# Mutating a nanobody against a Devosia DUF6894 protein

An acidic surface with greasy patches poses an awkward chemical problem. Carboxylates are costly to strip of water unless a partner supplies hydrogen bonds or countercharge, while the hydrocarbon beside them needs a close, nonpolar cover. That was the mixture at this site on a DUF6894 family protein from an unclassified Devosia, whose sequence here may represent a single domain.

Target: MPRFFFDIHDSDGLFRDDAGLELENMDVAVGMARRTLSDMVRDAFRDSQTTELSVQIRDGSQGPVVLTVKLETRDEAEDQSR

Starting nanobody: QVQLVESGGGLVQAGGSLRLSCAASGIRFSKYNFGWYRQAPGKERELVAGIEALFGRPYYADSVKGRFTISRDNAKNTVYLQMNSLKPEDTAVYYCAAVNRFRPDLKYWGQGTQVTVSS

The two are predicted to dock like this:
Amino acid sequence: MPRFFFDIHDSDGLFRDDAGLELENMDVAVGMARRTLSDMVRDAFRDSQTTELSVQIRDGSQGPVVLTVKLETRDEAEDQSR
Amino acid sequence: QVQLVESGGGLVQAGGSLRLSCAASGIRFSKYNFGWYRQAPGKERELVAGIEALFGRPYYADSVKGRFTISRDNAKNTVYLQMNSLKPEDTAVYYCAAVNRFRPDLKYWGQGTQVTVSS
Repeated sequence: MPRFFFDIHDSDGLFRDDAGLELENMDVAVGMARRTLSDMVRDAFRDSQTTELSVQIRDGSQGPVVLTVKLETRDEAEDQSR
Repeated sequence: QVQLVESGGGLVQAGGSLRLSCAASGIRFSKYNFGWYRQAPGKERELVAGIEALFGRPYYADSVKGRFTISRDNAKNTVYLQMNSLKPEDTAVYYCAAVNRFRPDLKYWGQGTQVTVSS
């Protein structure tokens, strides 16, 4: 089975995956990355800050494939004072 | 305030099963590697099983491989240890530990739960 590496970027920085996971195909890897992003978003919402979260999938031959989520809270009244 | 609360310990016959739980609060659960450690009287505390942050890659001590299964539920902020085919030598206090994946100096321990396996 091919091996996929999942690099993570969040408010703490970049985490490079040196171990990887053996998964059947890229569709399975994307499904896992989506589930992982959901967990990251849940934790990030506790801070109510603007942030960007990503998971990059590498397999050495395809891609990379990147899934990105931007979390933003805007108060239109506060923004107008800028 | 960080809290790790273990539960599920008890007395069980050899060959039996127990499931330990570790409920975590006060941390960003998805940023932590978790481990189960155990300490028997007169022995050093030893790693039993670990589970990686986010992707949940498990690791086991040789003495429990094939008998114990660690898992995590990120939605419930909980780590589990399923212990099957228990032996008297598994008797110990079991501790949950959490270590931040970026800041390994950020490490937290639970209070422990007693597991006693009778022959």

All structures and outcomes here were computed, and no affinity was measured. Residues are numbered sequentially along each chain, without an antibody numbering scheme. Each mutant was made from, and compared with, the best design so far, which I call the template. Mutations always refer to the nanobody, which began with no reliable pose on the target.

## I27E

With I27E in CDR1, the nanobody was predicted to perform like the template. The glutamate found no steady partner on the target, so the added charge apparently bought nothing, and I27 stayed.

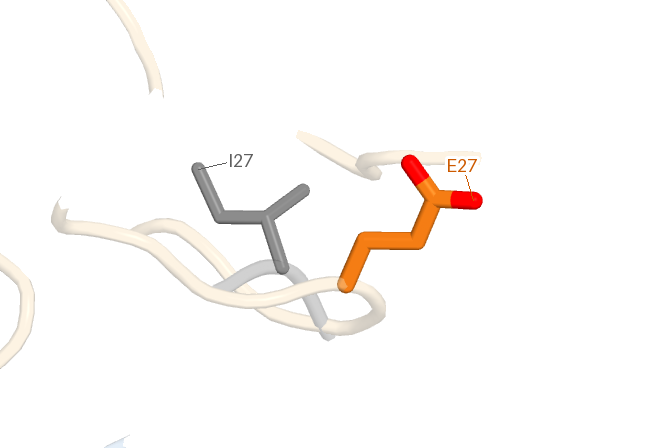
I27E, with no target residue near enough to draw; in the close-ups the old side chain is gray, the new one orange and target residues blue. Each close-up shows one of several predicted models, with close polar atoms joined by dashes; the discussion ignores those that don't recur across predictions.

## S30D

S30D, also in CDR1, was judged likely to be detrimental to binding. Neither version settled into a credible pose, so no contact explained the result, though a carboxylate is plausibly a poor substitute for a small hydroxyl near an acidic site. The serine was kept.

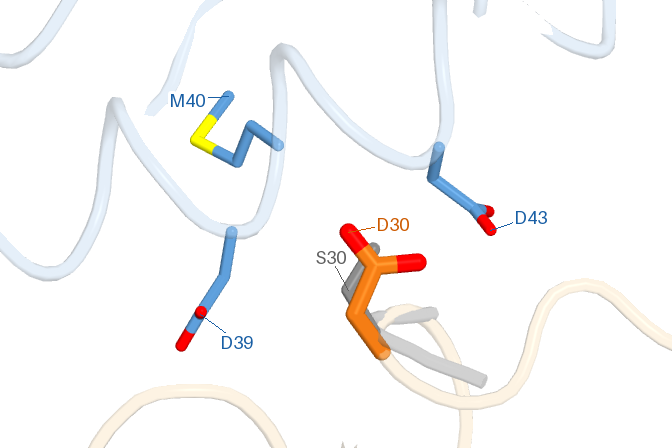
S30D with target residues D39, M40 and D43.

## F55V

The CDR2 mutant F55V was expected to bind about as well as the template. With placement uncertain on both sides of the comparison, this said little about the value of the ring. F55 remained.

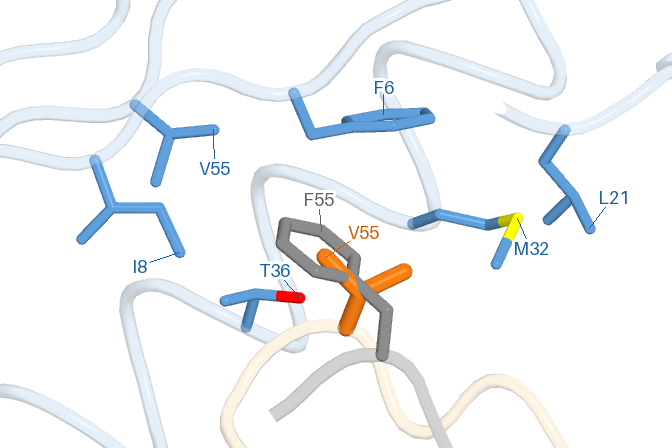
Nanobody mutation F55V with the target's F6, I8, L21, M32, T36 and V55.

## K31N

K31N in CDR1 brought a predicted gain in affinity. The nanobody now took up a well-defined pose, with N31 hydrogen-bonded to the target's D10 and D12. Lysine might seem the natural partner for two aspartates, but the shorter amide probably fitted their geometry better. This mutant became the template.

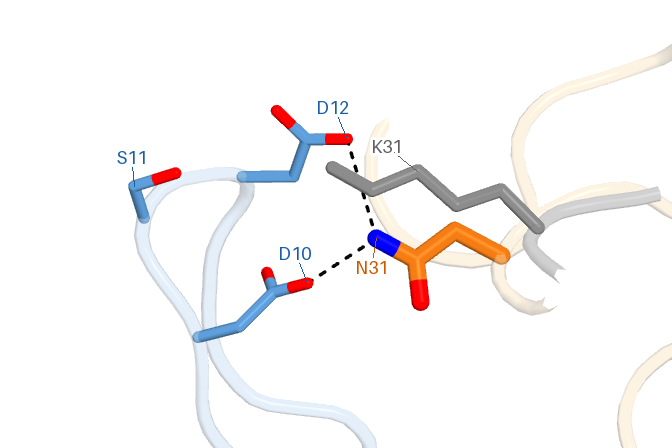
K31N with target residues D10, S11 and D12.

## L54A

In the model, L54A in CDR2 severely hindered binding. The leucine had rested against the target's I8, on a strand, and T36, on a helix, and with alanine the pose became uncertain. A methyl group presumably could not fill the space between them, and L54 was retained.

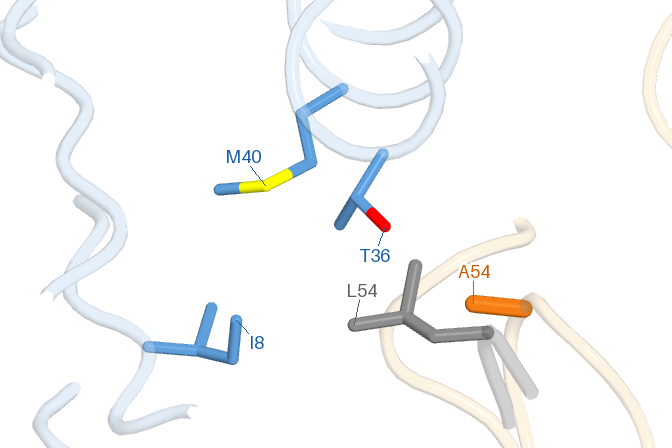
L54A laid onto the template's pose, with target residues I8, T36 and M40.

## R28I

The CDR1 mutant R28I was predicted to perform far worse than the template. R28 had formed salt bridges with the target's D10 and D47, hydrogen-bonded to S11, and lain against D43 and A44. Isoleucine can make none of those polar interactions, which likely explains why no dependable pose survived. It was discarded.

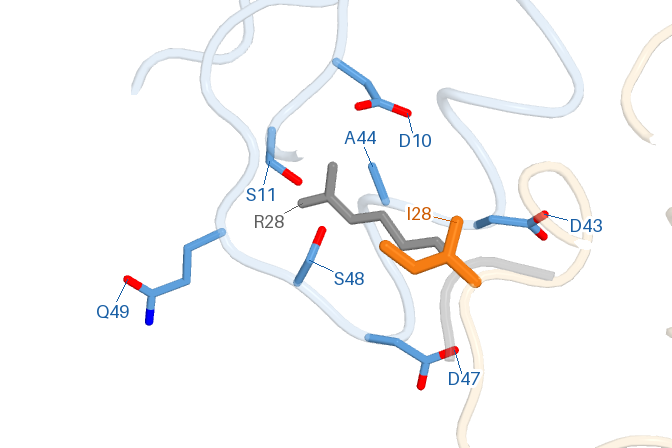
R28I with target residues including D10, S11, D43 and D47.

## F29N

F29N in CDR1 left the nanobody far behind the template in the calculation, and without a clear pose. F29 had engaged the target's D43 only through a backbone hydrogen bond, which asparagine could also make, so the contacts did not account for the loss. I suspect the ring helped shape the loop. F29 stayed.

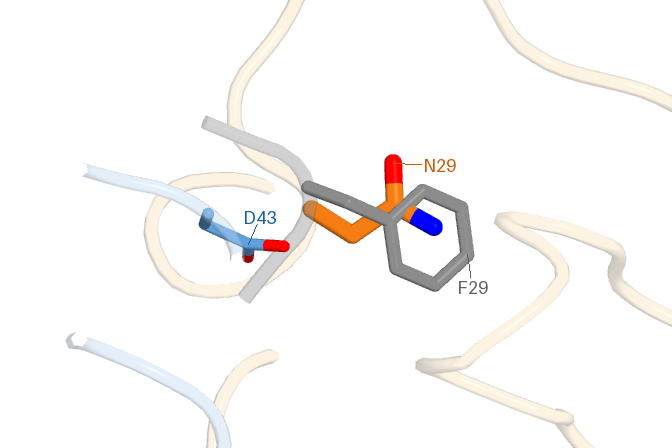
F29N with the target's D43.

## F102K

F102K in CDR3 came out as probably neutral for binding. The phenylalanine had covered the target's I8, D10 and the stretch from D12 to F15. Lysine packed only against D12 and F15, but formed salt bridges with D10 and D12.

Elsewhere, nanobody L54 gained packing on target M40, F55 on I8, and R101 a salt bridge to D10. CDR1, meanwhile, lost hydrogen bonds from R28 to target S11, F29 to D43 and N31 to D10. The gains and losses seem to have cancelled, and the template kept F102.

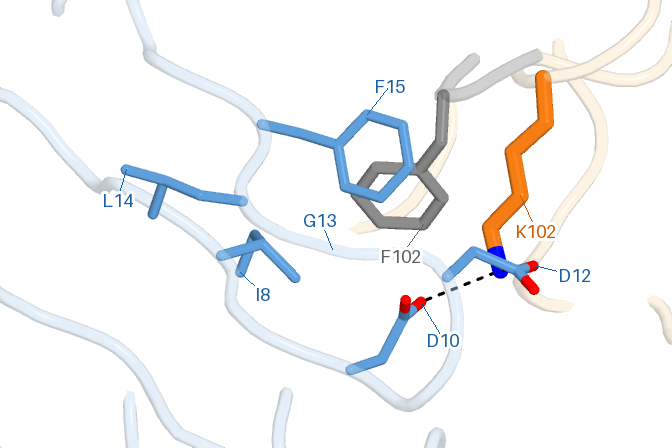
F102K with target residues I8, D10, D12, G13, L14 and F15.

## F102I

The F102I mutant was expected to bind less tightly than the template. The phenylalanine's broad contact gave way to an ill-defined pose. Isoleucine offers neither a flat aromatic face nor lysine's compensating charge, so hydrophobicity alone was apparently insufficient. It was not adopted.

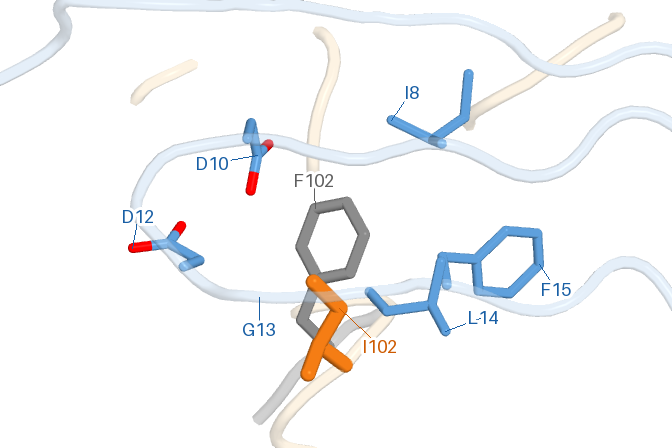
F102I with target residues I8, D10, D12, G13, L14 and F15.

## R28L

R28L gave a large loss in computed affinity and was dropped. As with isoleucine, the salt bridges to target D10 and D47 were no longer possible and the placement became unreliable. Moving the branch point did not help, suggesting that the missing guanidinium was the trouble.

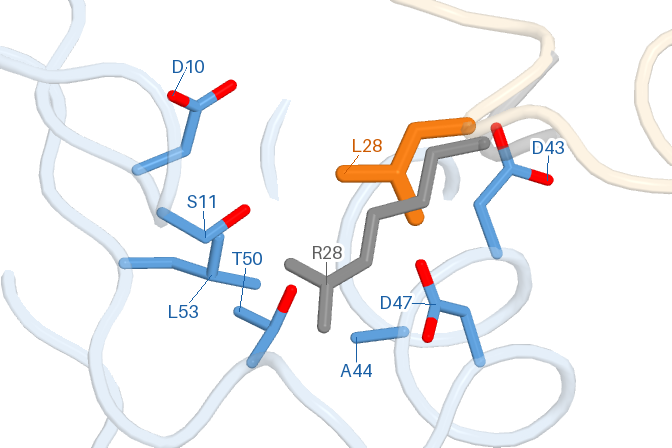
R28L with target residues including D10, S11, D43 and D47.

## R57F

R57F in CDR2 was predicted to hinder binding. The arginine had hydrogen-bonded to the backbone of the target's G20, whereas the mutant had no convincing pose. A broad, rigid ring may have been hard to accommodate where a flexible chain had lain. The template was unchanged.

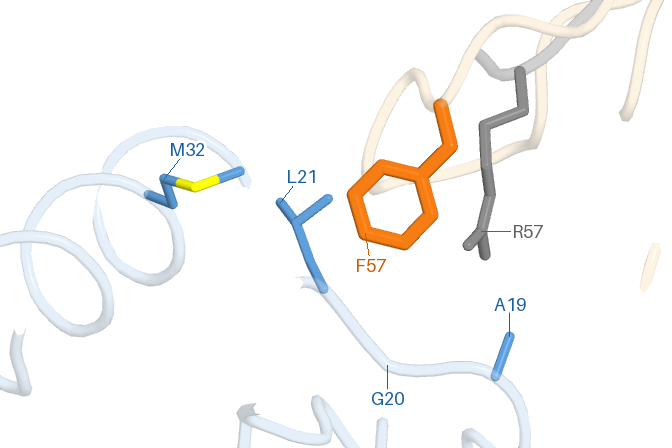
R57F with target residues A19, G20, L21 and M32.

## S30H

S30H performed worse than the template in the model. S30 had held the target's D43 through both its backbone and its hydroxyl, and with histidine the pose was no longer secure. Taken with S30D, this suggested a close-fitting position suited to a small hydrogen-bond donor. Serine stayed.

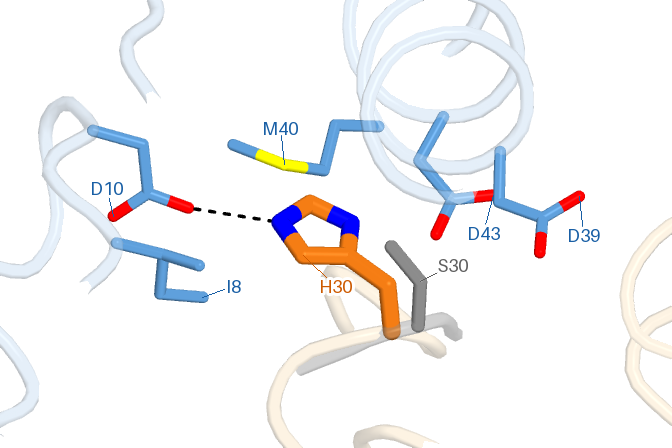
S30H with target residues I8, D10, D39, M40 and D43.

## F29P

With F29P, the nanobody was computed to underperform the template, and it could not be placed with confidence. Proline constrains the backbone that had bonded to target D43. Asparagine had cost even more without that constraint, however, so loss of the phenyl ring seems the likelier common cause. F29 was again retained.

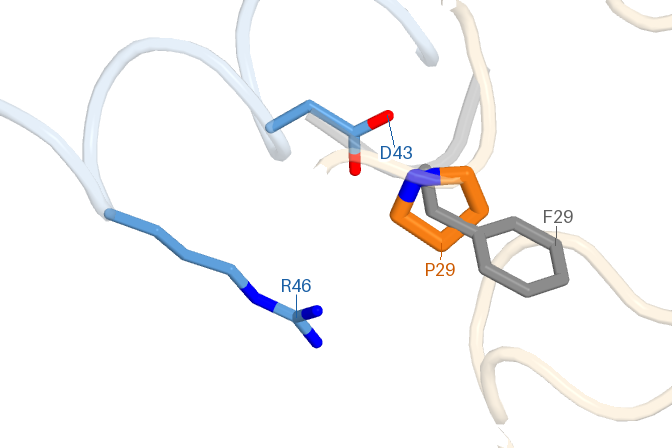
F29P with target residues D43 and R46.

## R57I

R57I was judged likely to benefit binding. The hydrogen bond to target G20 disappeared, and isoleucine merely grazed L21. Nanobody L54 gained packing against the target's F6, while N31 lost its bond to D12.

The G20 bond was evidently dispensable, so its loss alone would not explain R57F. A compact side chain may have let CDR2 settle better than either arginine or phenylalanine did, though the contacts left this open. K31N/R57I became the template.

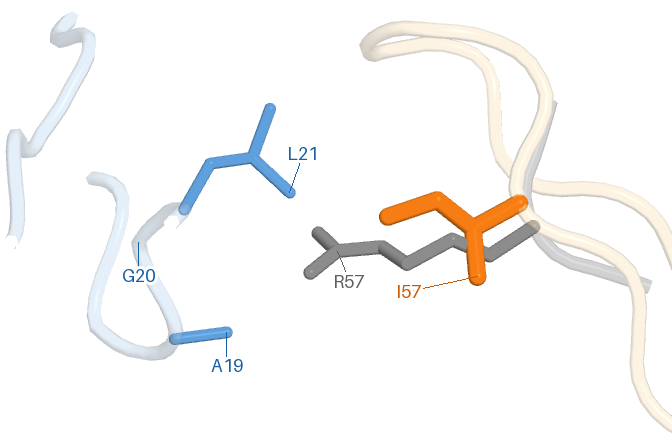
R57I with target residues A19, G20 and L21.

## R28S

The R28S mutant was expected to bind far less tightly than the template, and it had no trustworthy pose. Serine is polar, but it is uncharged and presumably much too short to span the target's D10 and D47 as arginine had. R28 stayed.

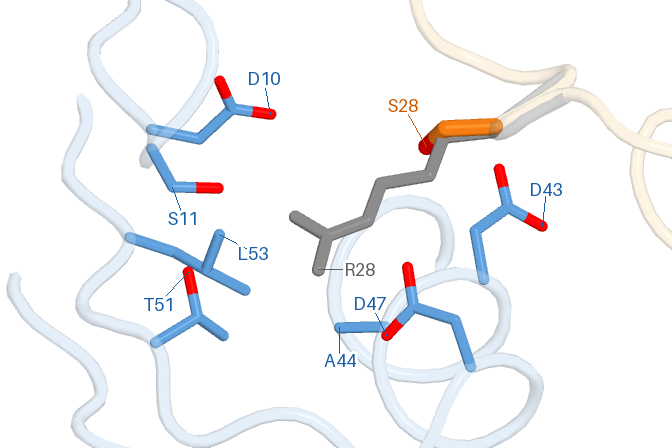
R28S laid onto the template's pose, with target residues including D10, S11, D43 and D47.

## R28F

R28F produced a steep drop in predicted affinity and was also set aside. The ring restored bulk but could not replace the salt bridges or the hydrogen bond to target S11, and the pose was again doubtful. Every replacement tried here pointed to a need for both reach and positive charge.

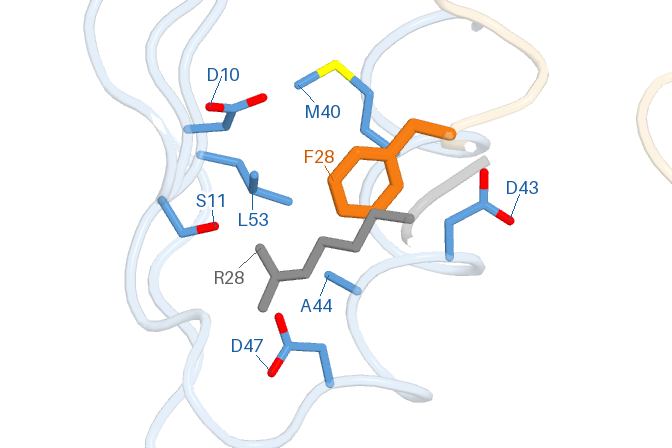
R28F with target residues including D10, S11, D43 and D47.

## N100W

N100W in CDR3 strongly hindered binding in the model. The asparagine had only brushed the target's D12, yet tryptophan left no well-defined pose. So light a contact hardly explained the loss; the indole may have crowded the target's loop or distorted CDR3. N100 was kept.

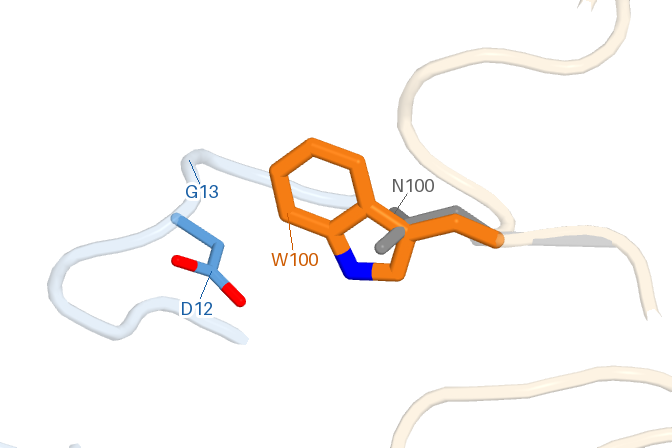
N100W laid onto the template's pose, with target residues D12 and G13.

## R101M

The CDR3 mutant R101M was predicted to perform far better than the template. Arginine had packed against the target's I8 and F15 without a salt bridge, and methionine kept only the F15 contact. Elsewhere, nanobody S30 gained a hydrogen bond to the backbone of target D39, N31 recovered its bond to D12, and the L54 backbone bonded to T36. Framework residue N77 lost its bond to target R46.

Methionine probably supplied a flexible nonpolar chain without holding an unpaired charge against a hydrophobic patch, letting the other loops seat better. The mutation was carried forward.

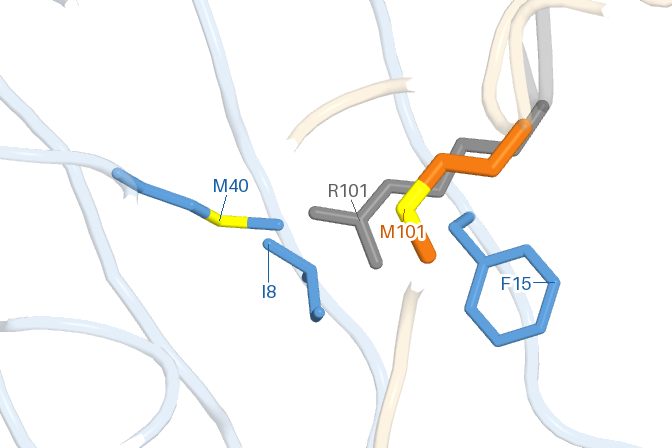
R101M with target residues I8, F15 and M40.

## The resulting nanobody

The best design was K31N/R57I/R101M, which had a confidently modelled interface and was predicted to bind far better than the starting nanobody.

Final sequence: QVQLVESGGGLVQAGGSLRLSCAASGIRFSNYNFGWYRQAPGKERELVAGIEALFGIPYYADSVKGRFTISRDNAKNTVYLQMNSLKPEDTAVYYCAAVNMFRPDLKYWGQGTQVTVSS

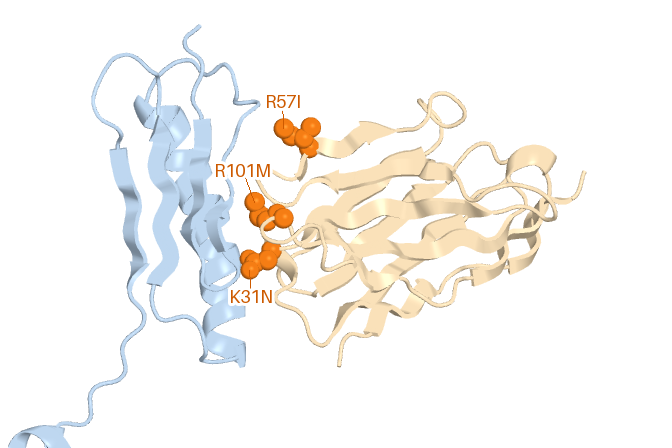
The final complex, with the target pale blue, the nanobody pale orange and the side chains that differ from the start as orange spheres.

## What this target wants

On the acidic side, the predictions favored precisely placed donors. Nanobody R28 bridged target D10 and D47, a small S30 bonded to D39 and D43, and N31 engaged D10 and D12, while F29 probably supported their loop. Nanobody N100 and framework N74 added hydrogen bonds to target D12 and D39, respectively, although position 74 was never varied.

On the nonpolar side, they favored leucine at 54 against target F6 and I8, methionine at 101 against F15, and a compact isoleucine at 57. F102 covered the target's I8 and D12 to F15, with lysine an equal alternative when tested. Nanobody F55 lay on target F6, L21 and M32, but was varied only before a pose emerged.

The changes to avoid were removing R28 or the F29 ring, shrinking L54, enlarging residues 30 or 100, and placing phenylalanine at 57 or isoleucine at 102. Despite the site's acidity, all three retained mutations removed a positive charge. The predictions favored a cation where it could pair well with carboxylates, and neutral side chains where it could not.